The target is a bacterial DUF6894 domain-containing protein.

Target sequence: MPRFFFHIRDGATLIEDPDGSELPDLAAAREEAAQGARFLLAEKLKAGEVLDGQRFEITSAEGVVLALLLFKDLVKLR

Starting nanobody sequence, numbered consecutively along the chain: EVQLVESGGGLVQAGGSLRLSCVASGITIAGKQLAWYRQPPGNERDWVATIKPSGTYYADSVKGRFTVSRDNAKNTLYLQMNSLEPEDTATYYCWDYKNDIWGQGTLVTVSS

The two are predicted to dock like this:
């Protein structure tokens, strides 16, 4: 199974995922990132922090960013 | 200020070719990670190709048809697109990974 890395981009800061996760495909990786992003958004909401400004960069073992997932896009307000 | 300006888009028939350009200013592109993404009408922005010092990388849907390259003297990133298909219709963006800067995009329309 391919390994995907879930780096978090916050402005100029990149928080790297040092281990990654073995997942069957990019669709599985997108779902994993969505679950992680929802968890992190819940923590930010509890802390009264801004929910905008972060994204996952779903990255291959070769260091190629395959997909971007903006955290705020997971928030449903309607 | 870092800017990326794409050009070379247009209308082309299926089976045709286009070369897109992305001229960079405010940075030197030599040795940098740069990428092409595309956004089909009504869809999300999808990865197309990446150039790094380690090599070039392509999405499965374009492998063998598209080639990413750079001309360091002109500070320009290229995307050569061959054997174009209607499914390649999208706005194409170049992306500077380190600075998180996108160009304005150039529209490619592939008609059957």
């Amino acid at each position: 199974m391919p390994r995907f890395f879930f780096h978090i981009r916050d402005g100029a800061t990149l928080i790297e995922d040092p281990d990654g996760s073995e997942l069957p495909d990019l669709a599985a990786a997108r779902e994993e990132a969505a679950q992680g992003a929802r968890f992190l958004l819940a923590e930010k909401l509890k802390a009264g922090e801004v929910l905008d400004g972060q994204r996952f960069e779903i990255t291959s073992a070769e260091g190629v960013v395959l997909a971007l997932l903006l955290f705020k896009d997971l928030v449903k307000l309607r | 200020e870092v800017q990326l300006v794409e050009s070379g888009g247009g209308l082309v028939q299926a089976g045709g070719s286009l070369r897109l350009s992305c001229v960079a200013s405010g940075i030197t592109i030599a040795g940098k990670q740069l990428a092409w993404y595309r956004q089909p009408p009504g869809n999300e922005r999808d990865w197309v190709a990446t150039i790094k010092p380690s090599g070039t990388y392509y999405a499965d849907s374009v492998k063998g048809r598209f080639t990413v390259s750079r001309d360091n003297a002109k500070n320009t990133l290229y995307l050569q697109m061959n054997s174009l298909e209607p499914e390649d219709t999208a706005t194409y963006y170049c992306w500077d990974y380190k600075n998180d800067i996108w160009g304005q995009g150039t529209l490619v329309t592939v008609s059957s």

All structures and binding effects here are computational predictions, with no experimental measurements behind them.

## Trial 1: Q33F

The starting nanobody, the current lead for now, cannot be placed reliably on the target, so its CDR1 residue Q33 has no known partner. What happens when this polar amide becomes an aromatic ring?

Result: Q33F is predicted to diminish binding and is dropped. The placement remains uncertain, leaving no contacts to explain why.

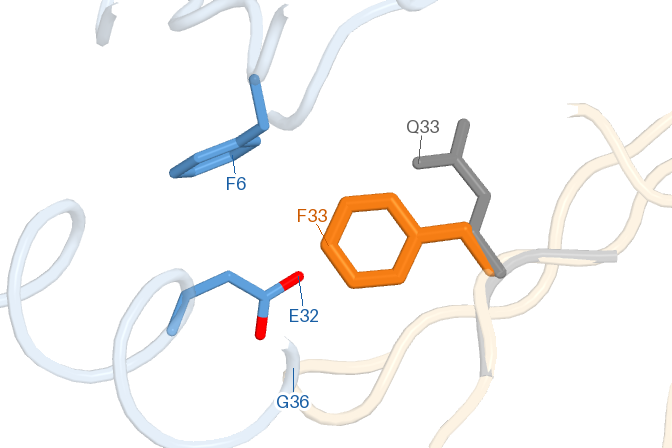
Q33F near target F6, E32 and G36, with the old binder overlaid on the new pose; the old side chain is gray, the new one orange and target residues blue. In every panel, a dashed line is a polar contact in that particular model; some don't hold up in repeat predictions, and the text doesn't count them.

## Trial 2: Y57E

The binder's Y57, in CDR2, also has no established contacts. How does a negatively charged glutamate compare?

Result: Predicted binding diminishes, and tyrosine stays. The mutation trades a broad ring for a charge, but without a dependable pose neither difference can be blamed.

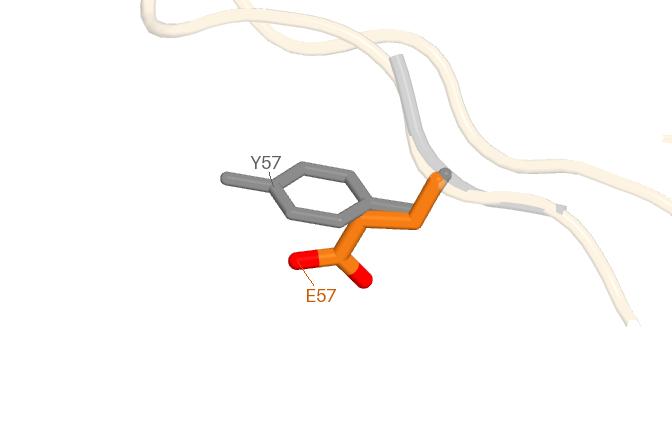
Y57E, with the old binder overlaid on the new pose and no target residue close enough to draw.

## Trial 3: K52Y

No partner can yet be assigned to K52 in the binder's CDR2. What follows from exchanging its flexible, positive side chain for tyrosine?

Result: The exchange is predicted to diminish binding, so it is set aside. The complex is still too uncertain to suggest a cause.

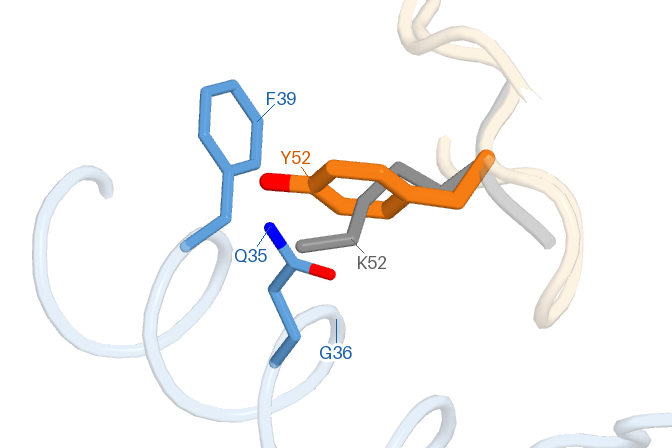
K52Y near target Q35, G36 and F39, with the old binder overlaid on the new pose.

## Trial 4: D100S

The binder's D100 lies in CDR3, its contacts unknown. What does a small, neutral serine do here?

Result: D100S diminishes predicted binding and is not kept. The lost charge may matter, though no reliable structure shows this.

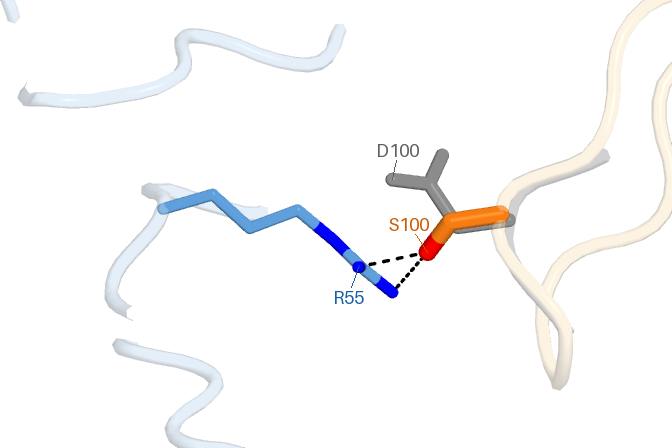
D100S near target R55, with the old binder overlaid on the new pose.

## Trial 5: T50N

T50, in the binder's CDR2, has no defined contact either. How does the more polar, unbranched-at-the-beta-carbon asparagine fare?

Result: Binding is predicted to diminish, and threonine remains. Neither version docks convincingly, so the reason is open.

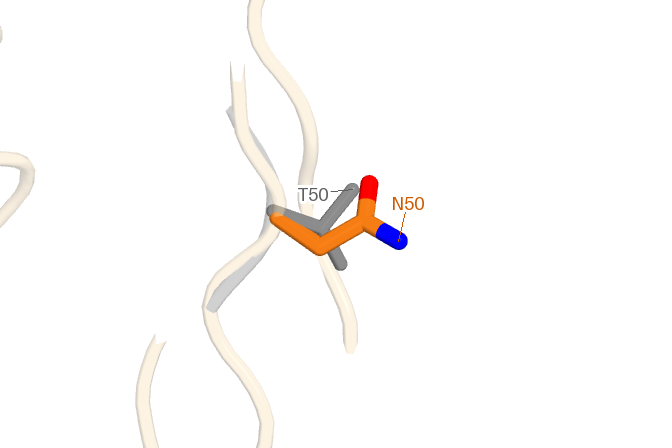
T50N, with the old binder overlaid on the new pose and no target residue close enough to draw.

## Trial 6: Y57M

The binder's Y57 is still without a known partner. Can methionine, hydrophobic but flexible, take its place?

Result: Y57M is predicted to diminish binding and is discarded. There is no trustworthy pose, but hydrophobicity alone appears insufficient here.

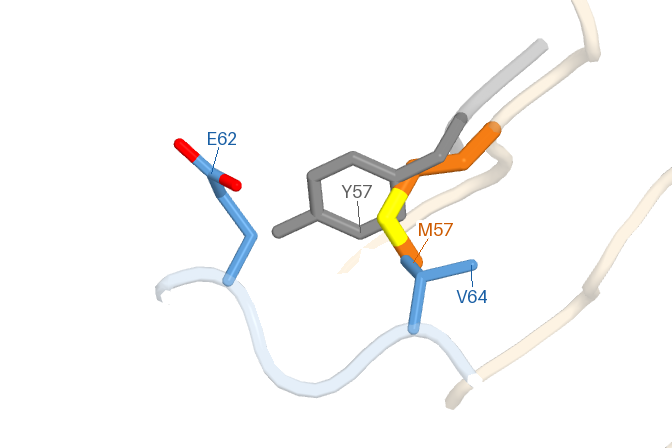
Y57M with target E62 and V64.

## Trial 7: D100W

With the contacts of the binder's D100 still unresolved, what is the effect of a bulky tryptophan?

Result: Predicted binding diminishes, the placement stays unclear, and aspartate is retained. Both a small and a large neutral residue have now lost ground, hinting at a role for the charge.

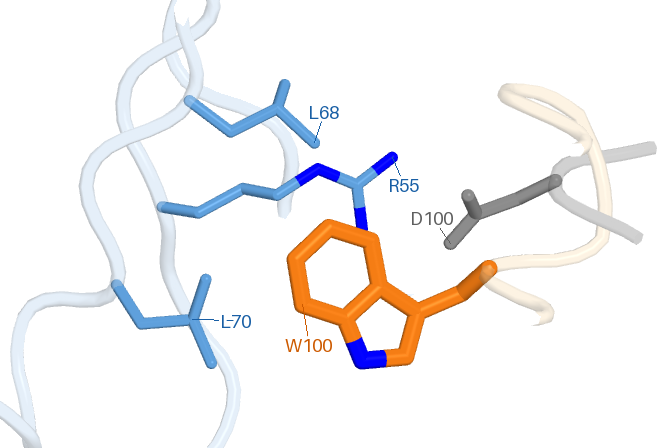
D100W with target R55, L68 and L70.

## Trial 8: W95D

W95 opens the binder's CDR3 and has no assignable contacts. What if its large ring system gives way to a short acid?

Result: This mutation is predicted to diminish binding and is left behind. Much nonpolar surface is removed, though the unresolved complex cannot show what that surface does.

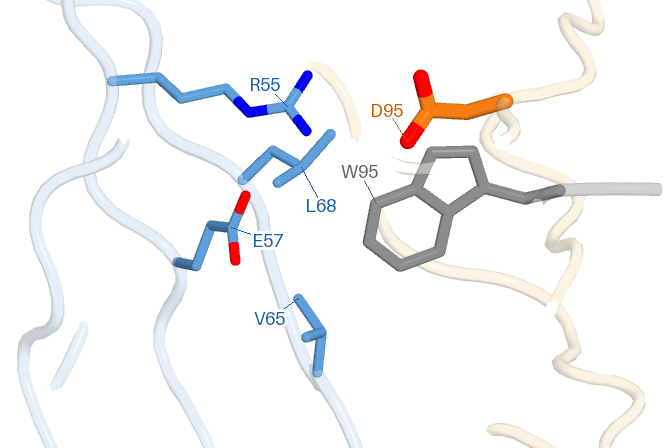
W95D with target R55, E57, V65 and L68.

## Trial 9: S54D

S54, in the binder's CDR2, has no known partner. What does a negative charge at this position do?

Result: S54D is predicted to boost binding and becomes the current lead. The nanobody now has a credible position on the target, although D54 only grazes target E62. Such a faint contact between two acids does not explain the gain; an effect on the shape of the loop is one possibility.

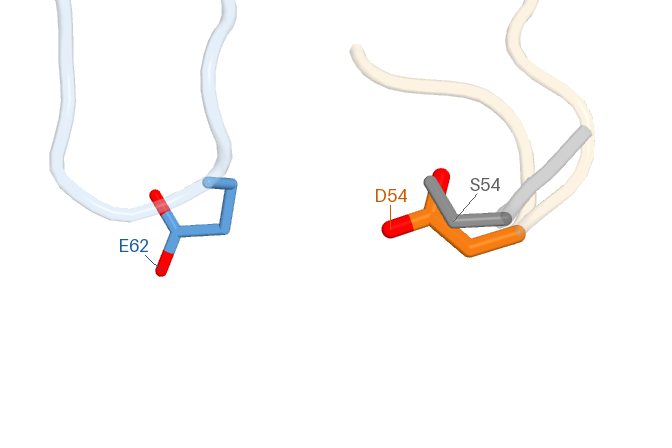
S54D with target E62.

## Trial 10: D100E

In the current lead, the binder's D100 forms a salt bridge with target R55. How does glutamate, with the same charge and one more methylene, compare?

Result: D100E is predicted to diminish binding sharply and is rejected. The complex loses its reliable pose. Together with the serine and tryptophan trials, this suggests a need for both the negative charge and the short reach of aspartate.

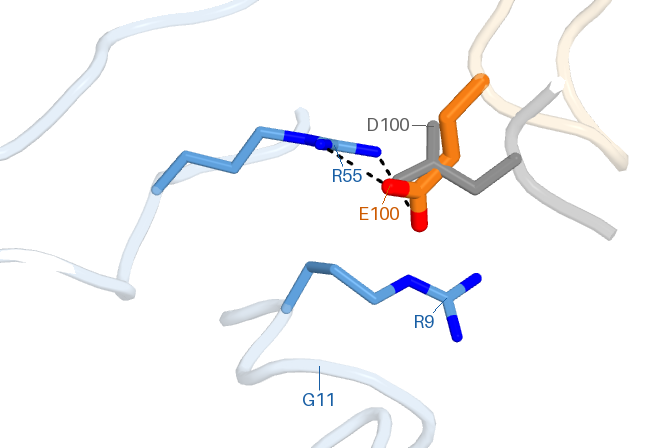
D100E with target R9, G11 and R55.

## Trial 11: T50A

The binder's T50 rests against target V64. What comes of trimming it to alanine?

Result: Predicted binding diminishes, so the current lead stands. A50 scarcely reaches V64, while the binder's Y97 gains hydrogen bonds to target R9 and E57. The lost packing probably outweighs those additions, a reminder that more hydrogen bonds need not mean a better design.

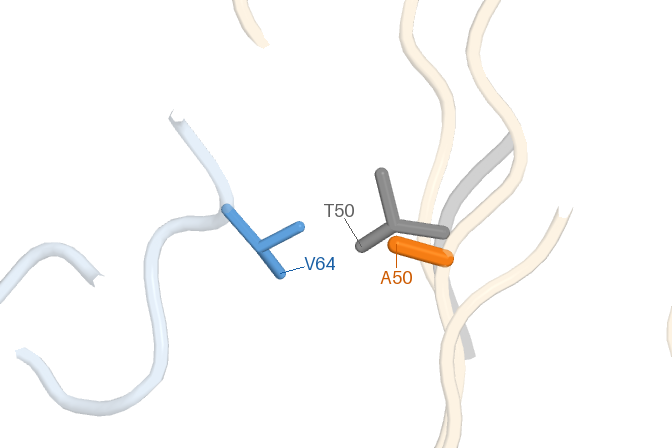
T50A with target V64.

## Trial 12: W95Y

The binder's W95 lies against target V65. Can another aromatic residue, tyrosine, do the same job?

Result: W95Y is predicted to diminish binding greatly and is dropped. The nanobody can no longer be placed with confidence. Tyrosine's single ring may cover too little of this nonpolar surface.

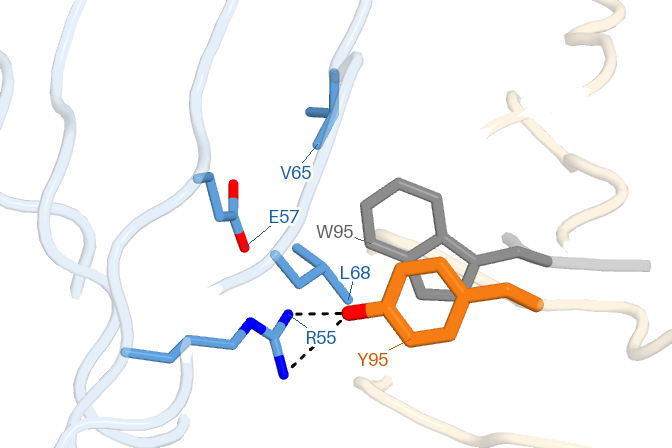
W95Y with target R55, E57, V65 and L68.

## Trial 13: Y97V

Y97, in the binder's CDR3, also leans on target V65. What happens with a compact, branched valine?

Result: The mutation is predicted to boost binding, making S54D+Y97V the current lead. V97 forms a backbone hydrogen bond with target R9, and the binder's Q33 gains a hydrogen bond to the backbone of target G63. The smaller side chain may let the loops settle more closely. The gain comes despite two new pairings of like charges: binder E44 near target D73, and binder D100 near target E57.

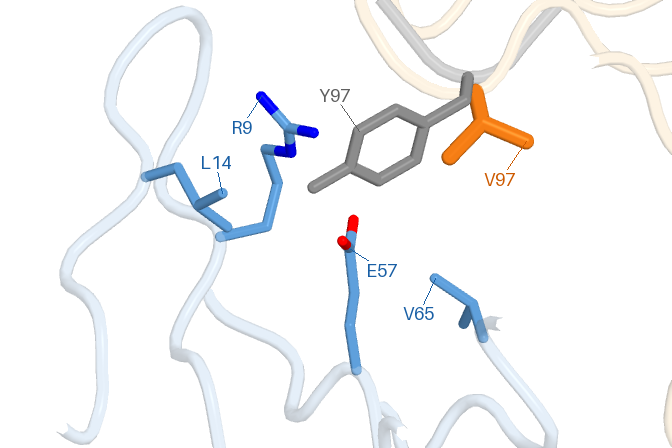
Y97V with target R9, L14, E57 and V65.

## Trial 14: Q33W

The binder's Q33 now hydrogen-bonds to the backbone of target G63. How does tryptophan fare in its place?

Result: Binding is predicted to diminish steeply, and the mutation is not kept. No dependable pose survives. Since phenylalanine also lost ground, a rigid ring probably suits this spot less well than a flexible hydrogen-bond donor.

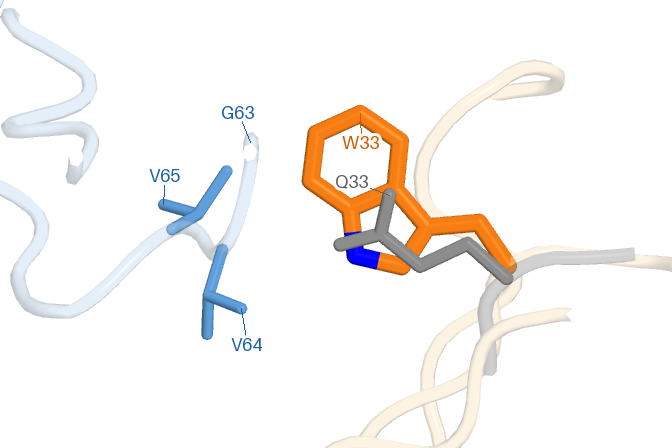
Q33W overlaid on the earlier design's pose, with target G63, V64 and V65.

## Trial 15: T50M

The binder's T50 still sits against target V64. What does the longer methionine make of this contact?

Result: T50M is predicted to diminish binding markedly, so threonine stays. The placement becomes uncertain. With alanine apparently too small, asparagine perhaps too polar and methionine perhaps too long, the site seems to favor threonine's compact, branched shape.

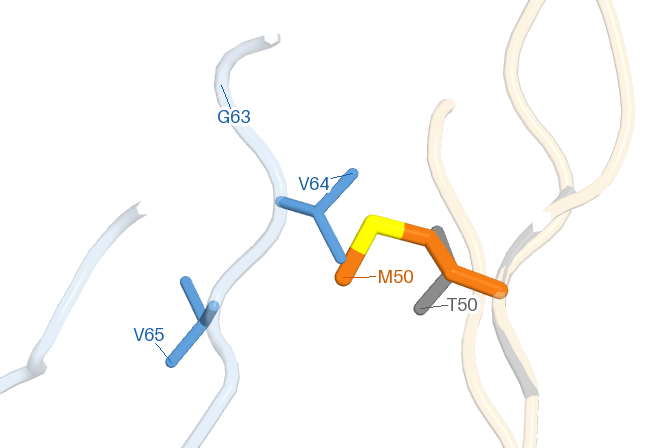
T50M overlaid on the earlier design's pose, with target G63, V64 and V65.

## Trial 16: Y57G

In the current lead, the binder's Y57 lies across target E62 and V64. What is the effect of removing its side chain?

Result: Predicted binding diminishes drastically, and Y57G is discarded. The well-defined pose disappears. Glycine offers no side chain for packing and can loosen the backbone; as glutamate and methionine also fell short, the flat ring is probably what counts.

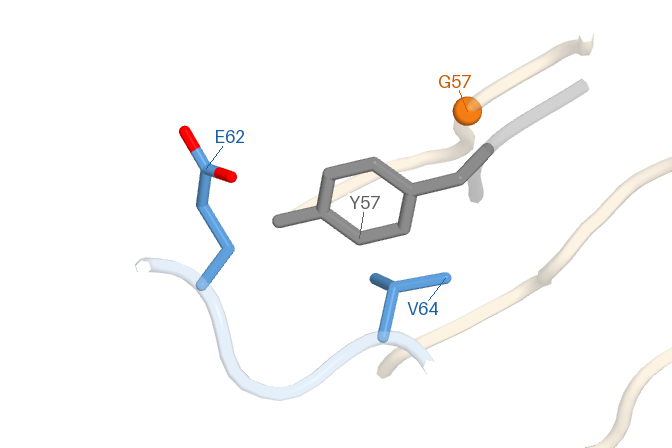
Y57G with target E62 and V64.

## Trial 17: W95K

The binder's W95 now contacts target E57, V65 and L68. How does lysine, opposite in charge to E57, perform here?

Result: W95K is predicted to diminish binding severely and is set aside. The nanobody again lacks a reliable position. An acid, a base and a smaller aromatic have all fared worse, suggesting that tryptophan's broad surface matters more than a possible charge pair.

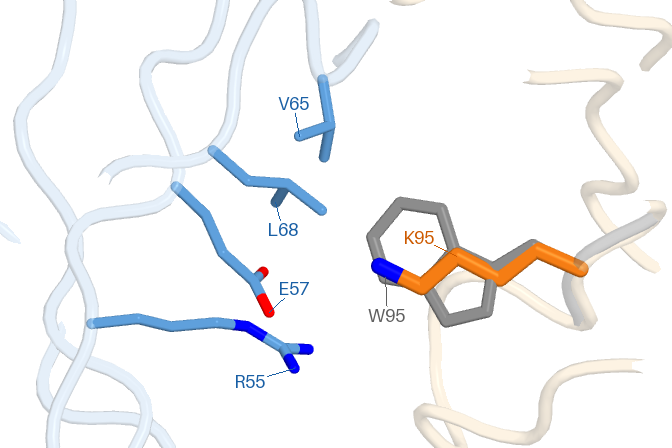
W95K overlaid on the earlier design's pose, with target R55, E57, V65 and L68.

## Trial 18: Q33R

The binder's Q33 holds its hydrogen bond to the backbone of target G63. What changes with a longer, positively charged arginine?

Result: Q33R is predicted to boost binding and joins the current lead. R33 keeps the bond to G63, while in the binder's CDR3, K98 gains a backbone hydrogen bond to target R9 and D100 settles against that same residue. Unlike the aromatics tried here, arginine is a flexible donor, which likely suits a backbone carbonyl. The new contacts lie elsewhere, so part of the benefit may be indirect.

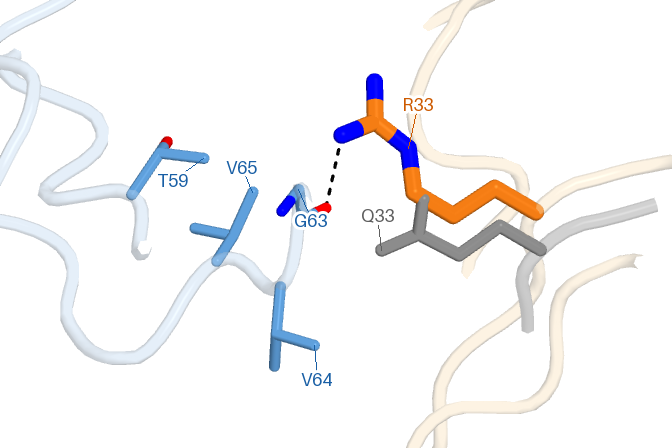
Q33R with target T59, G63, V64 and V65.

## Trial 19: K52R

The binder's K52 hydrogen-bonds to the backbone of target E62 and nestles against G63. Is arginine interchangeable with it?

Result: K52R is predicted to diminish binding substantially, so lysine remains. R52 preserves the hydrogen bond but loses the packing against G63. Given that tyrosine also lost ground, this loop may fit lysine's slender chain better than a broad, flat group.

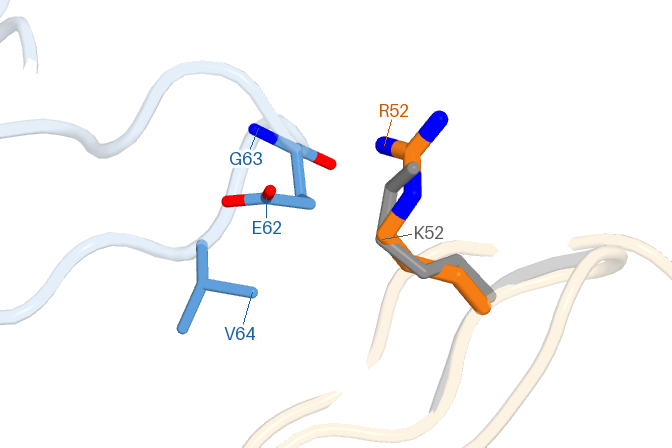
K52R with target E62, G63 and V64.

## What the target wants

The best design overall carries Q33R+S54D+Y97V. It has a confidently modelled interface and is predicted to bind far better than the starting nanobody.

Final sequence: EVQLVESGGGLVQAGGSLRLSCVASGITIAGKRLAWYRQPPGNERDWVATIKPDGTYYADSVKGRFTVSRDNAKNTLYLQMNSLEPEDTATYYCWDVKNDIWGQGTLVTVSS

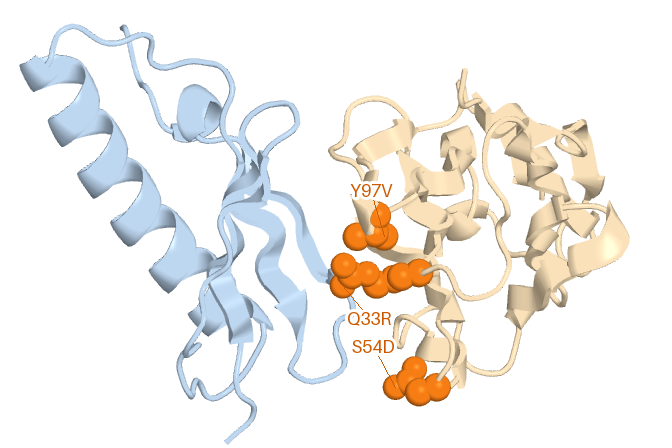
The final complex, with the target pale blue, the binder pale orange and side chains that differ from the start as orange spheres.

The predictions favor broad aromatic cover for the target's nonpolar stretch from V64 to L68. Binder W95 spans target E57, V65 and L68, and binder Y57 covers target E62 and V64; every replacement of either diminishes predicted binding. The binder's framework contributes too, though it was never mutated: W47 meets target V64 and L66, W102 meets L68, and Y37 both touches L68 and hydrogen-bonds to the backbone of V65.

At the target's E62–G63 loop, the predictions favor flexible donors that reach the backbone: arginine at binder position 33 and lysine at 52. Near target R9, they favor valine over tyrosine at binder position 97, with V97 and K98 both making backbone hydrogen bonds to it. Target R55 is best served by aspartate at binder position 100. Threonine at 50 and aspartate at 54 are also preferred, although neither is among the main contacts of the final model.

The predictions argue against aromatic rings at binder positions 33 and 52, against shrinking 57 or 95, and against resizing 50. They also warn against trusting conservative substitutions, since D100E, W95Y and K52R are each predicted to diminish binding greatly.